Interviewer: A methionine with acidic neighbours sits on a helix of our target, an HPt domain-containing protein from Campylobacterota. The binder is a nanobody, numbered sequentially along its chain.

The target sequence is: MNNKIDLQTIADELDFDLEDVEMLVEVFLSEANKSLESLKKAVDANNLEDIFKYAHSIKGSASNLTLQEISNTAKKIEDNARKNSVFDYKTTFEILKQLIDNIKI

The starting nanobody is: QVQLVESGGGLVQPGGSLRLSCAASGFAFSDYFMNWYRQVPGQGLEWVTSIFKGGKTAYADSVKGRFTVSRDNPKSTVSLQMNSLKPEDTGVYYCMAYNRDEGGKKHWGQGTQVTVSS

Modelled complex:
């Protein structure tokens, strides 16, 4: 399925007007893209503390807007960084970035 | 000219309460979507709550049921009542104002420190 966000469905789930959801998603995208830039740098440097930090931020913000696929993907990154496990951060980061890039408003 | 000034932070024990305030000036406050964010040590900037022009509110899951946001448009203020505080709520709390009609421009305050510790 194309990952275009159905803002009306989100508005219905959260009991908000469409305009209000549009503003929440706009702010989410602005902050998430900053976090993605920092997460990319952390992944490239294998900096587990920063990987956890920025993945945690994206996970929480996405969960609050019922963006479940984004939240789940960020959670995978966060959990593995917390555990210091062997994990493909680069591939999972690219998946997360693509999911966020697919949001159009 | 645009200014957001947060106040009301401090040191409080776990289970305690604080009330933050954000005083706004230099813009038409009632037209703005108002927000609280926090910077928790060791974590990225985290959205906490929003209050819309019409007064509807949204909360991060981590604060639902404990925090209450409100606005007073005549006084150009936003307040955040924080109850049942936990050590993980420690951080710098920022007020942010947003209006889509300004091309996505966000106005930030300088923040107020909240410390929840025994």
């Amino acid at each position: 399925m194309n990952n275009k966000i159905d803002l009306q469905t989100i508005a219905d789930e959260l009991d908000f007007d469409l305009e209000d959801v549009e503003m929440l998603v706009e702010v989410f995208l602005s902050e998430a893209n900053k976090s993605l830039e920092s997460l990319k740098k952390a992944v490239d440097a294998n900096n587990l503390e920063d990987i956890f930090k920025y993945a945690h931020s994206i996970k929480g913000s996405a969960s609050n807007l019922t963006l479940q696929e984004i939240s789940n993907t960020a959670k995978k990154i966060e959990d593995n960084a917390r555990k210091n496990s062997v994990f493909d951060y680069k591939t999972t980061f690219e998946i997360l970035k693509q999911l966020i890039d697919n949001i159009k408003i | 000219q645009v200014q957001l000034v947060e106040s009301g932070g401090g040191l409080v024990q776990p289970g305690g309460s604080l009330r933050l305030s954000c005083a706004a000036s230099g813009f038409a406050f009632s037209d703005y979507f108002m927000n609280w964010y926090r910077q928790v040590p060791g974590q990225g900037l985290e959205w906490v709550t929003s209050i819309f022009k019409g007064g509807k509110t949204a909360y991060a899951d981590s604060v639902k049921g404990r925090f209450t946001v409100s606005r007073d448009n005549p006084k150009s203020t936003v307040s955040l009542q924080m109850n049942s505080l936990k050590p993980e709520d420690t951080g710098v709390y920022y007020c942010m104002a947003y209006n889509r009609d300004e091309g996505g421009k966000k106005h930030w305050g300088q923040g107020t420190q909240v410390t929840v510790s025994s």

Designer: That methionine is the target's Met23. All the structures and outcomes here are computed predictions about the interface, not measurements. Each variant is compared with its parent, the best design so far.

Interviewer: The binder's Arg100, in CDR3, forms salt bridges with target Glu22 and Glu26 and rests on Met23. What would you expect from p.Arg100Asn?

Designer: Weaker predicted binding, so the parent stays. The variant has no reliable pose, but a short, neutral asparagine presumably cannot replace those charge pairs.

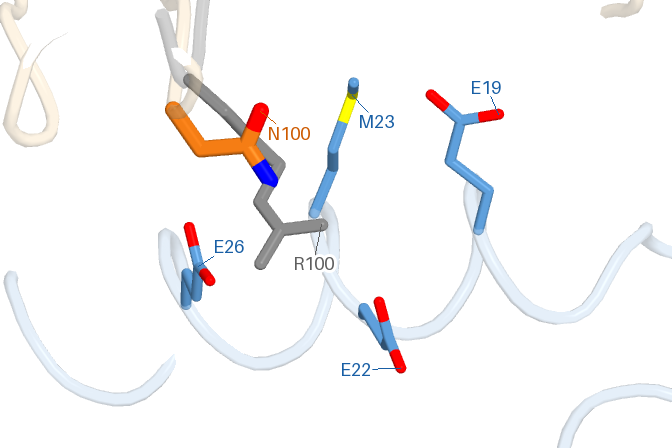
The p.Arg100Asn swap, with the old side chain gray, the new one orange, and target Glu19, Glu22, Met23 and Glu26 blue. Here and below, any dashes link polar atoms that lie close in one sampled model; a bond that most other predictions lack is treated as absent in the text.

Interviewer: Met96, also in CDR3, touches target Val27. Is binding enhanced by p.Met96Ile?

Designer: No, it is predicted to be essentially unaltered, and methionine stays. Isoleucine makes no lasting contact, while binder Tyr98 settles against target Glu26, perhaps compensating.

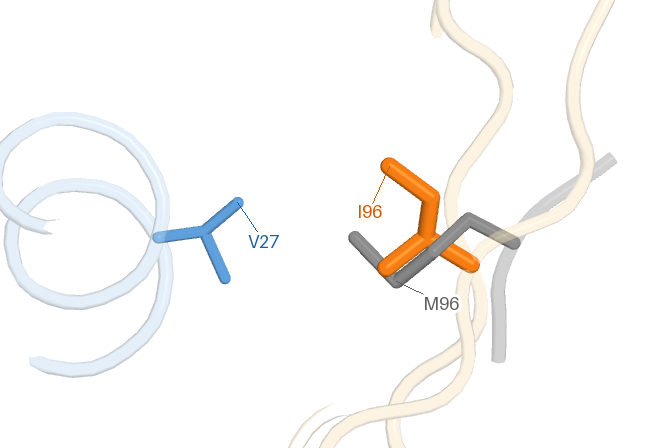
The p.Met96Ile swap beside target Val27.

Interviewer: Tyr98 in CDR3 lies against target Met23 and Val27 and hydrogen-bonds to Glu26. Is binding lost with p.Tyr98Lys?

Designer: Yes, predicted binding declines. The model cannot place this variant with confidence. A flexible, charged chain may be a poor substitute for a ring over nonpolar residues.

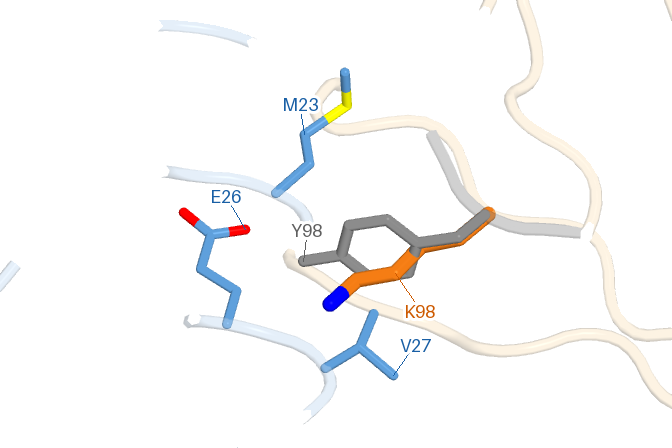
The p.Tyr98Lys variant laid onto the parent's pose, with target Met23, Glu26 and Val27.

Interviewer: Does p.Tyr98His, at the same spot, tighten or loosen the modelled complex?

Designer: It loosens it. Histidine touches target Glu26 and Val27, and binder Lys106 also reaches Val27. However, the hydrogen bond and the Met23 contact disappear, probably because the smaller ring lacks tyrosine's reach.

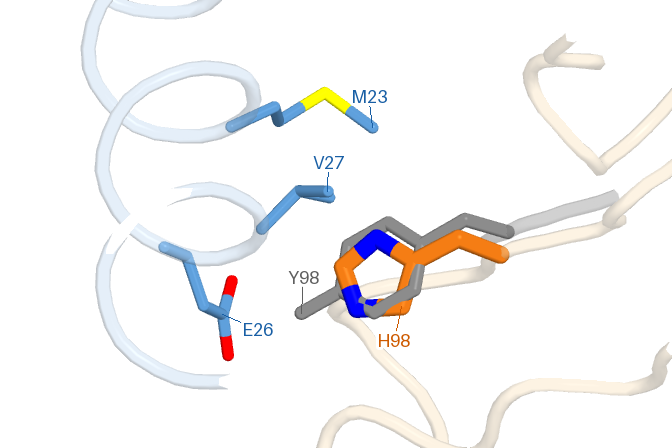
The p.Tyr98His swap with target Met23, Glu26 and Val27.

Interviewer: Lys56 in CDR2 hydrogen-bonds to the backbone of target Asp15 and leans on Phe16. Does p.Lys56Arg retain less affinity than the parent?

Designer: No, predicted affinity is about the same, and lysine stays. Arginine makes the same contacts, though binder Phe52 slips off target Phe16. Either long, positive side chain seems to serve.

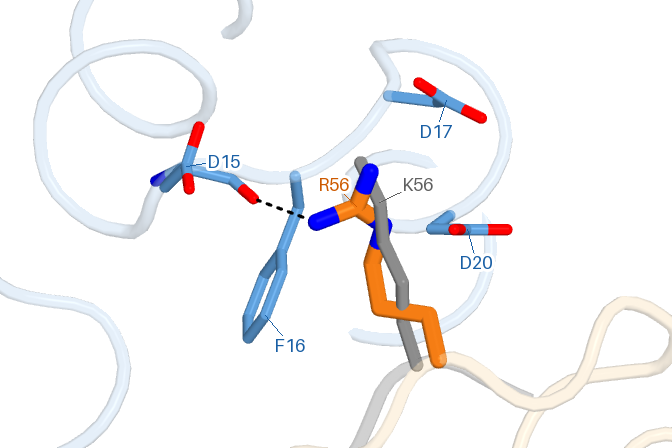
The p.Lys56Arg swap with target Asp15, Phe16, Asp17 and Asp20.

Interviewer: Phe52 in CDR2 nestles among target Phe16, Asp20, Met23 and Leu24. Is p.Phe52Leu favourable or unfavourable?

Designer: Neither; it looks neutral in the model and is not kept. Leucine touches only Asp20, which suggests that the ring's broad packing is worth less than it appears.

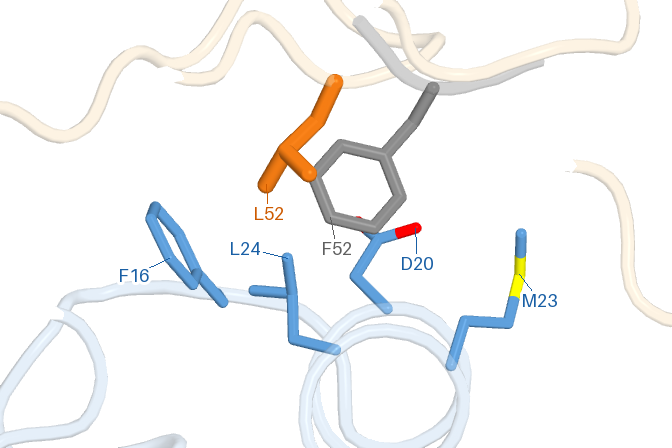
The p.Phe52Leu swap with target Phe16, Asp20, Met23 and Leu24.

Interviewer: What would you expect from p.Phe52Tyr, among those same neighbours?

Designer: Expect weaker binding, likely. Tyrosine also keeps only Asp20, and contacts shift elsewhere, with binder Arg100 no longer packing against target Glu26. Leucine gives up the same local packing harmlessly, so the trouble may be accommodating the hydroxyl.

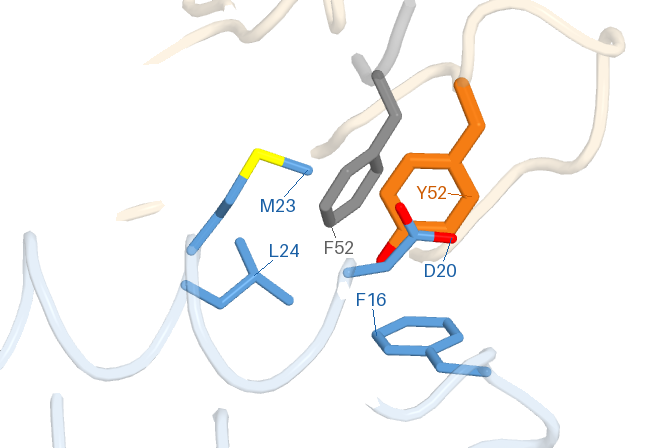
The p.Phe52Tyr swap with target Phe16, Asp20, Met23 and Leu24.

Interviewer: Back to binder Tyr98, over target Met23, Glu26 and Val27. Is binding enhanced by p.Tyr98Arg?

Designer: No, it is predicted to diminish, and no trustworthy pose emerges. As with lysine, a positive charge near Glu26 apparently cannot make up for losing the ring.

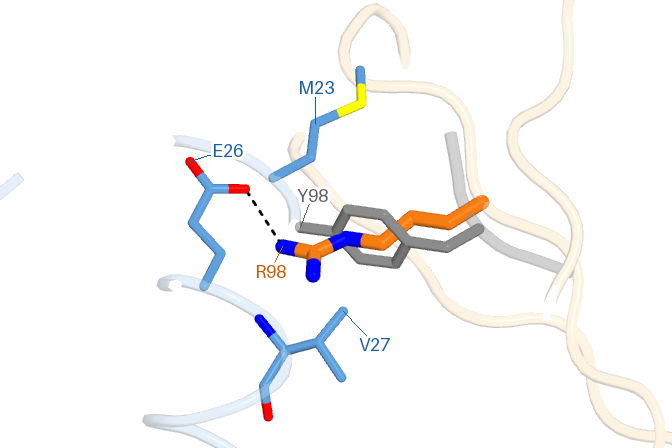
The p.Tyr98Arg swap with target Met23, Glu26 and Val27.

Interviewer: Lys106 in CDR3 hydrogen-bonds to target Ser30, forms a salt bridge with Glu31 and lies near Lys34. Is binding lost with p.Lys106Gln?

Designer: No, predicted binding improves, and this becomes the parent. Glutamine hydrogen-bonds to Ser30 and Glu31. It probably helps by keeping those polar partners while removing the repulsion from target Lys34.

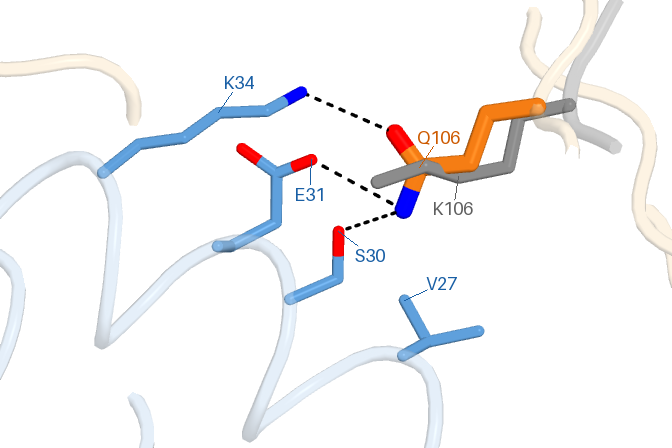
The p.Lys106Gln swap with target Val27, Ser30, Glu31 and Lys34.

Interviewer: In this parent, Tyr98 hydrogen-bonds to target Glu26 and touches Val27. Does p.Tyr98Ser tighten or loosen the modelled complex?

Designer: It loosens it. Serine seems too short to hold any contact. The salt bridge from binder Arg100 to target Glu26 also goes, as does a backbone hydrogen bond from binder Gly44 to target Lys53, so tyrosine may steady the wider interface.

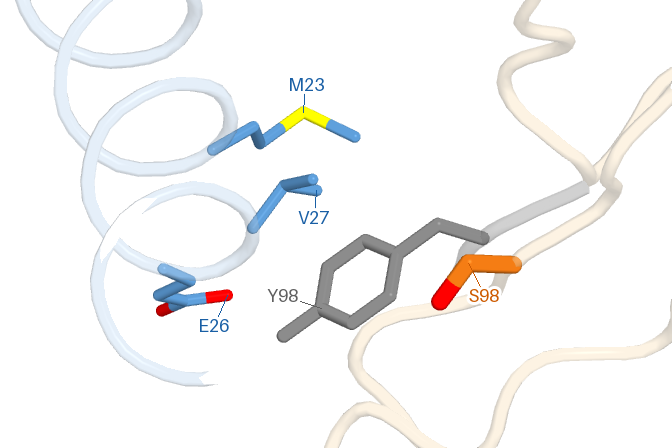
The p.Tyr98Ser swap with target Met23, Glu26 and Val27.

Interviewer: Phe33 in CDR1 covers target Met23, Leu24 and Val27. Does p.Phe33Trp retain less affinity than the parent?

Designer: No, computed affinity is about level, and phenylalanine stays. Tryptophan touches only Met23, and binder Tyr37 and Trp108 leave target Glu31. The contacts do not explain why this costs so little.

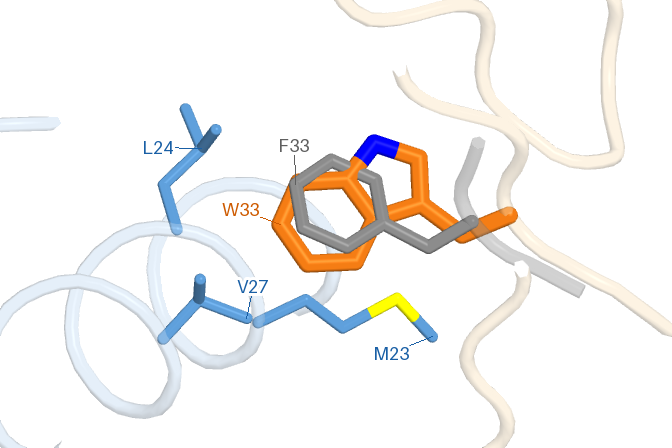
The p.Phe33Trp swap with target Met23, Leu24 and Val27.

Interviewer: Ser50 in CDR2 just grazes target Leu24. Is p.Ser50Gly favourable or unfavourable?

Designer: Favourable in the prediction, and it is carried forward. Glycine has no stable contact itself, but binder Tyr98 gains packing on target Met23, and binder Arg100 on Glu22. Meanwhile, target Glu31 loses its hydrogen bond from binder Gln106 and its packing with Trp108. Removing the side chain may let the surfaces settle differently.

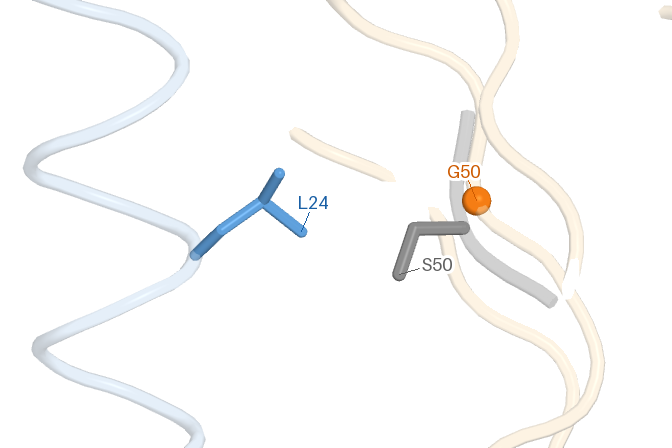
The p.Ser50Gly swap beside target Leu24.

Interviewer: Binder Phe33 now rests on target Met23 and Leu24. What would you expect from p.Phe33Met?

Designer: Weaker predicted binding. Methionine touches the same residues, so contacts alone give no reason. Since tryptophan is tolerated, a rigid aromatic face may matter.

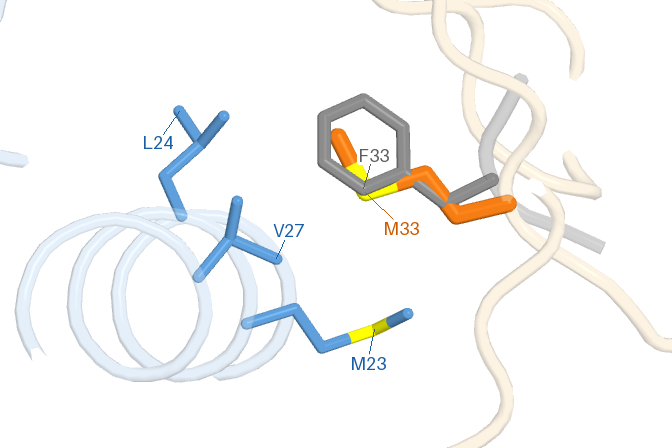
The p.Phe33Met swap with target Met23, Leu24 and Val27.

Interviewer: Binder Gln106 now only brushes target Val27, Ser30, Glu31 and Lys34. Is binding enhanced by p.Gln106Phe?

Designer: No, it is diminished in the model. The ring does lie against Val27 and Ser30, but a greasy group probably suits this largely polar patch poorly.

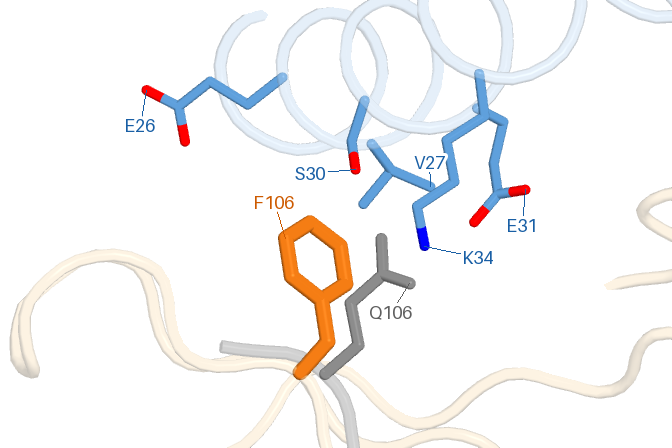
The p.Gln106Phe swap with target Glu26, Val27, Ser30, Glu31 and Lys34.

Interviewer: Binder Arg100 still pairs with target Glu22 and Glu26 and lies along Met23. Is binding lost with p.Arg100Phe?

Designer: Yes, predicted binding declines sharply. Phenylalanine touches only Glu26. Losing the salt bridges likely far outweighs the hydrogen bond that binder Gln106 regains with target Glu31.

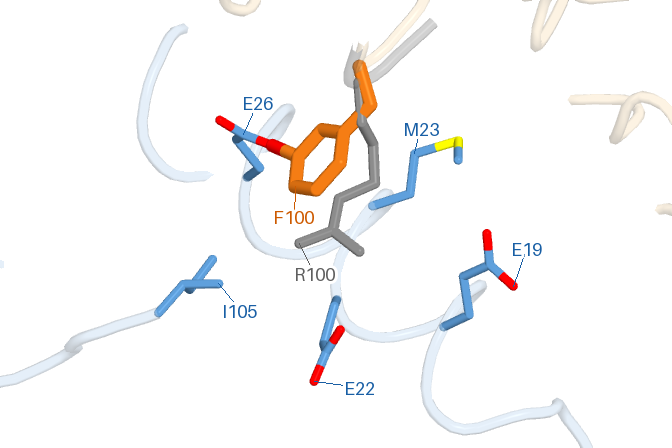
The p.Arg100Phe swap with target Glu19, Glu22, Met23 and Glu26.

Interviewer: Does p.Arg100Tyr, replacing that same arginine, tighten or loosen the modelled complex?

Designer: It loosens it greatly. Tyrosine reaches target Glu19, Met23 and Glu26 but cannot form salt bridges. Taken with asparagine and phenylalanine, this suggests that the acidic patch wants a positive charge.

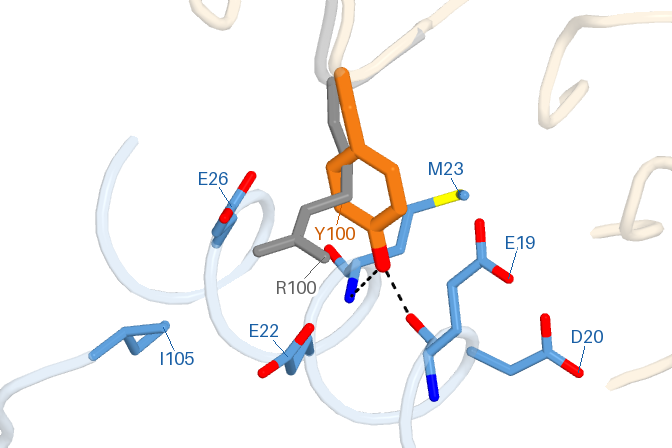
The p.Arg100Tyr swap with target Glu19, Asp20, Glu22, Met23 and Glu26.

Interviewer: The binder's Lys53, in CDR2, forms a salt bridge with target Glu19. Does p.Lys53Pro retain less affinity than the parent?

Designer: No, it is predicted to hold more, and it becomes the parent. Proline trades the salt bridge for contact with target Met23. That nonpolar packing, perhaps with a stiffer loop, may be worth more than the charge pair.

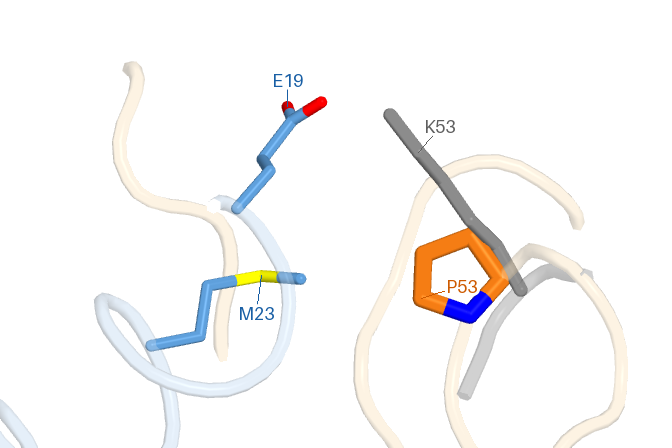
The p.Lys53Pro swap with target Glu19 and Met23.

Interviewer: Binder Phe52 now touches target Phe16, Asp20 and Leu24. Is p.Phe52Lys favourable or unfavourable?

Designer: Favourable, as computed, and it is kept. Lysine still lies against Phe16 and adds salt bridges with target Asp17 and Asp20. The pose shifts too: binder Phe33 moves from target Leu24 and Val27 to Phe16 and Asp20, and binder Tyr37 from target Glu31 to Val27. A hydrocarbon stem with a charged tip probably suits this mixed patch, though the shift may also contribute.

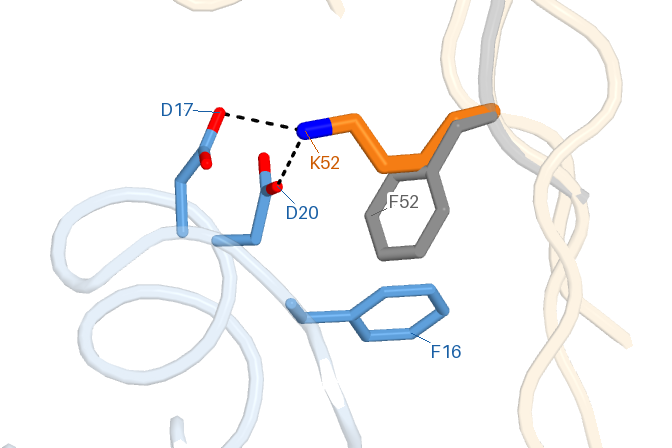
The p.Phe52Lys swap, with the old binder laid onto the new pose beside target Phe16, Asp17 and Asp20.

Interviewer: Which design comes out best overall?

Designer: The one carrying p.Ser50Gly/p.Phe52Lys/p.Lys53Pro/p.Lys106Gln. Its predicted binding is far better than the starting design's, and its interface is modelled with confidence.

Its sequence is: QVQLVESGGGLVQPGGSLRLSCAASGFAFSDYFMNWYRQVPGQGLEWVTGIKPGGKTAYADSVKGRFTVSRDNPKSTVSLQMNSLKPEDTGVYYCMAYNRDEGGKQHWGQGTQVTVSS

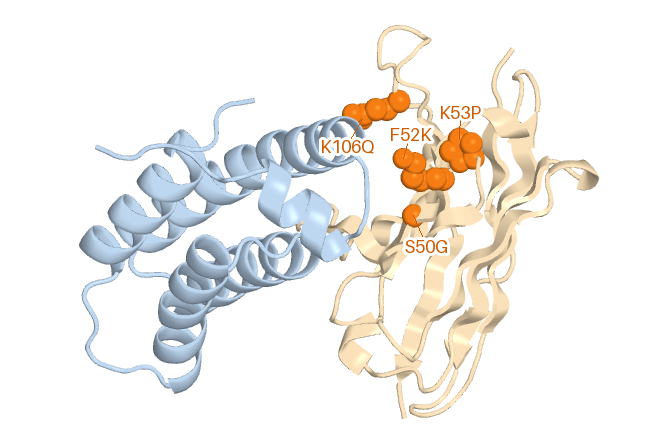
The whole final complex, with the target pale blue, the binder pale orange and the side chains that differ from the start as orange spheres.

Interviewer: So what does this target want from a binder?

Designer: The predictions favour nonpolar cover for target Met23, supplied by binder Phe33, Pro53, Met96 and Tyr98. Position 33 does best with an aromatic ring, and tyrosine beats every replacement tried at 98.

Around that centre, they favour long, positive side chains facing the target's acids: Lys52 by Asp17 and Asp20, lysine or arginine at 56 by Asp15, and Arg100, which ends up paired with Glu19. They also favour glycine at binder position 50 and a neutral, polar glutamine at 106. The framework adds contacts that no swap tests, notably binder Trp47 against target Leu14, Leu24 and Leu65.

On the binder, the predictions argue against an uncharged residue at 100, especially an aromatic one, and against small or positive residues at 98. They also disfavour methionine at 33, tyrosine at 52, and lysine or phenylalanine at 106.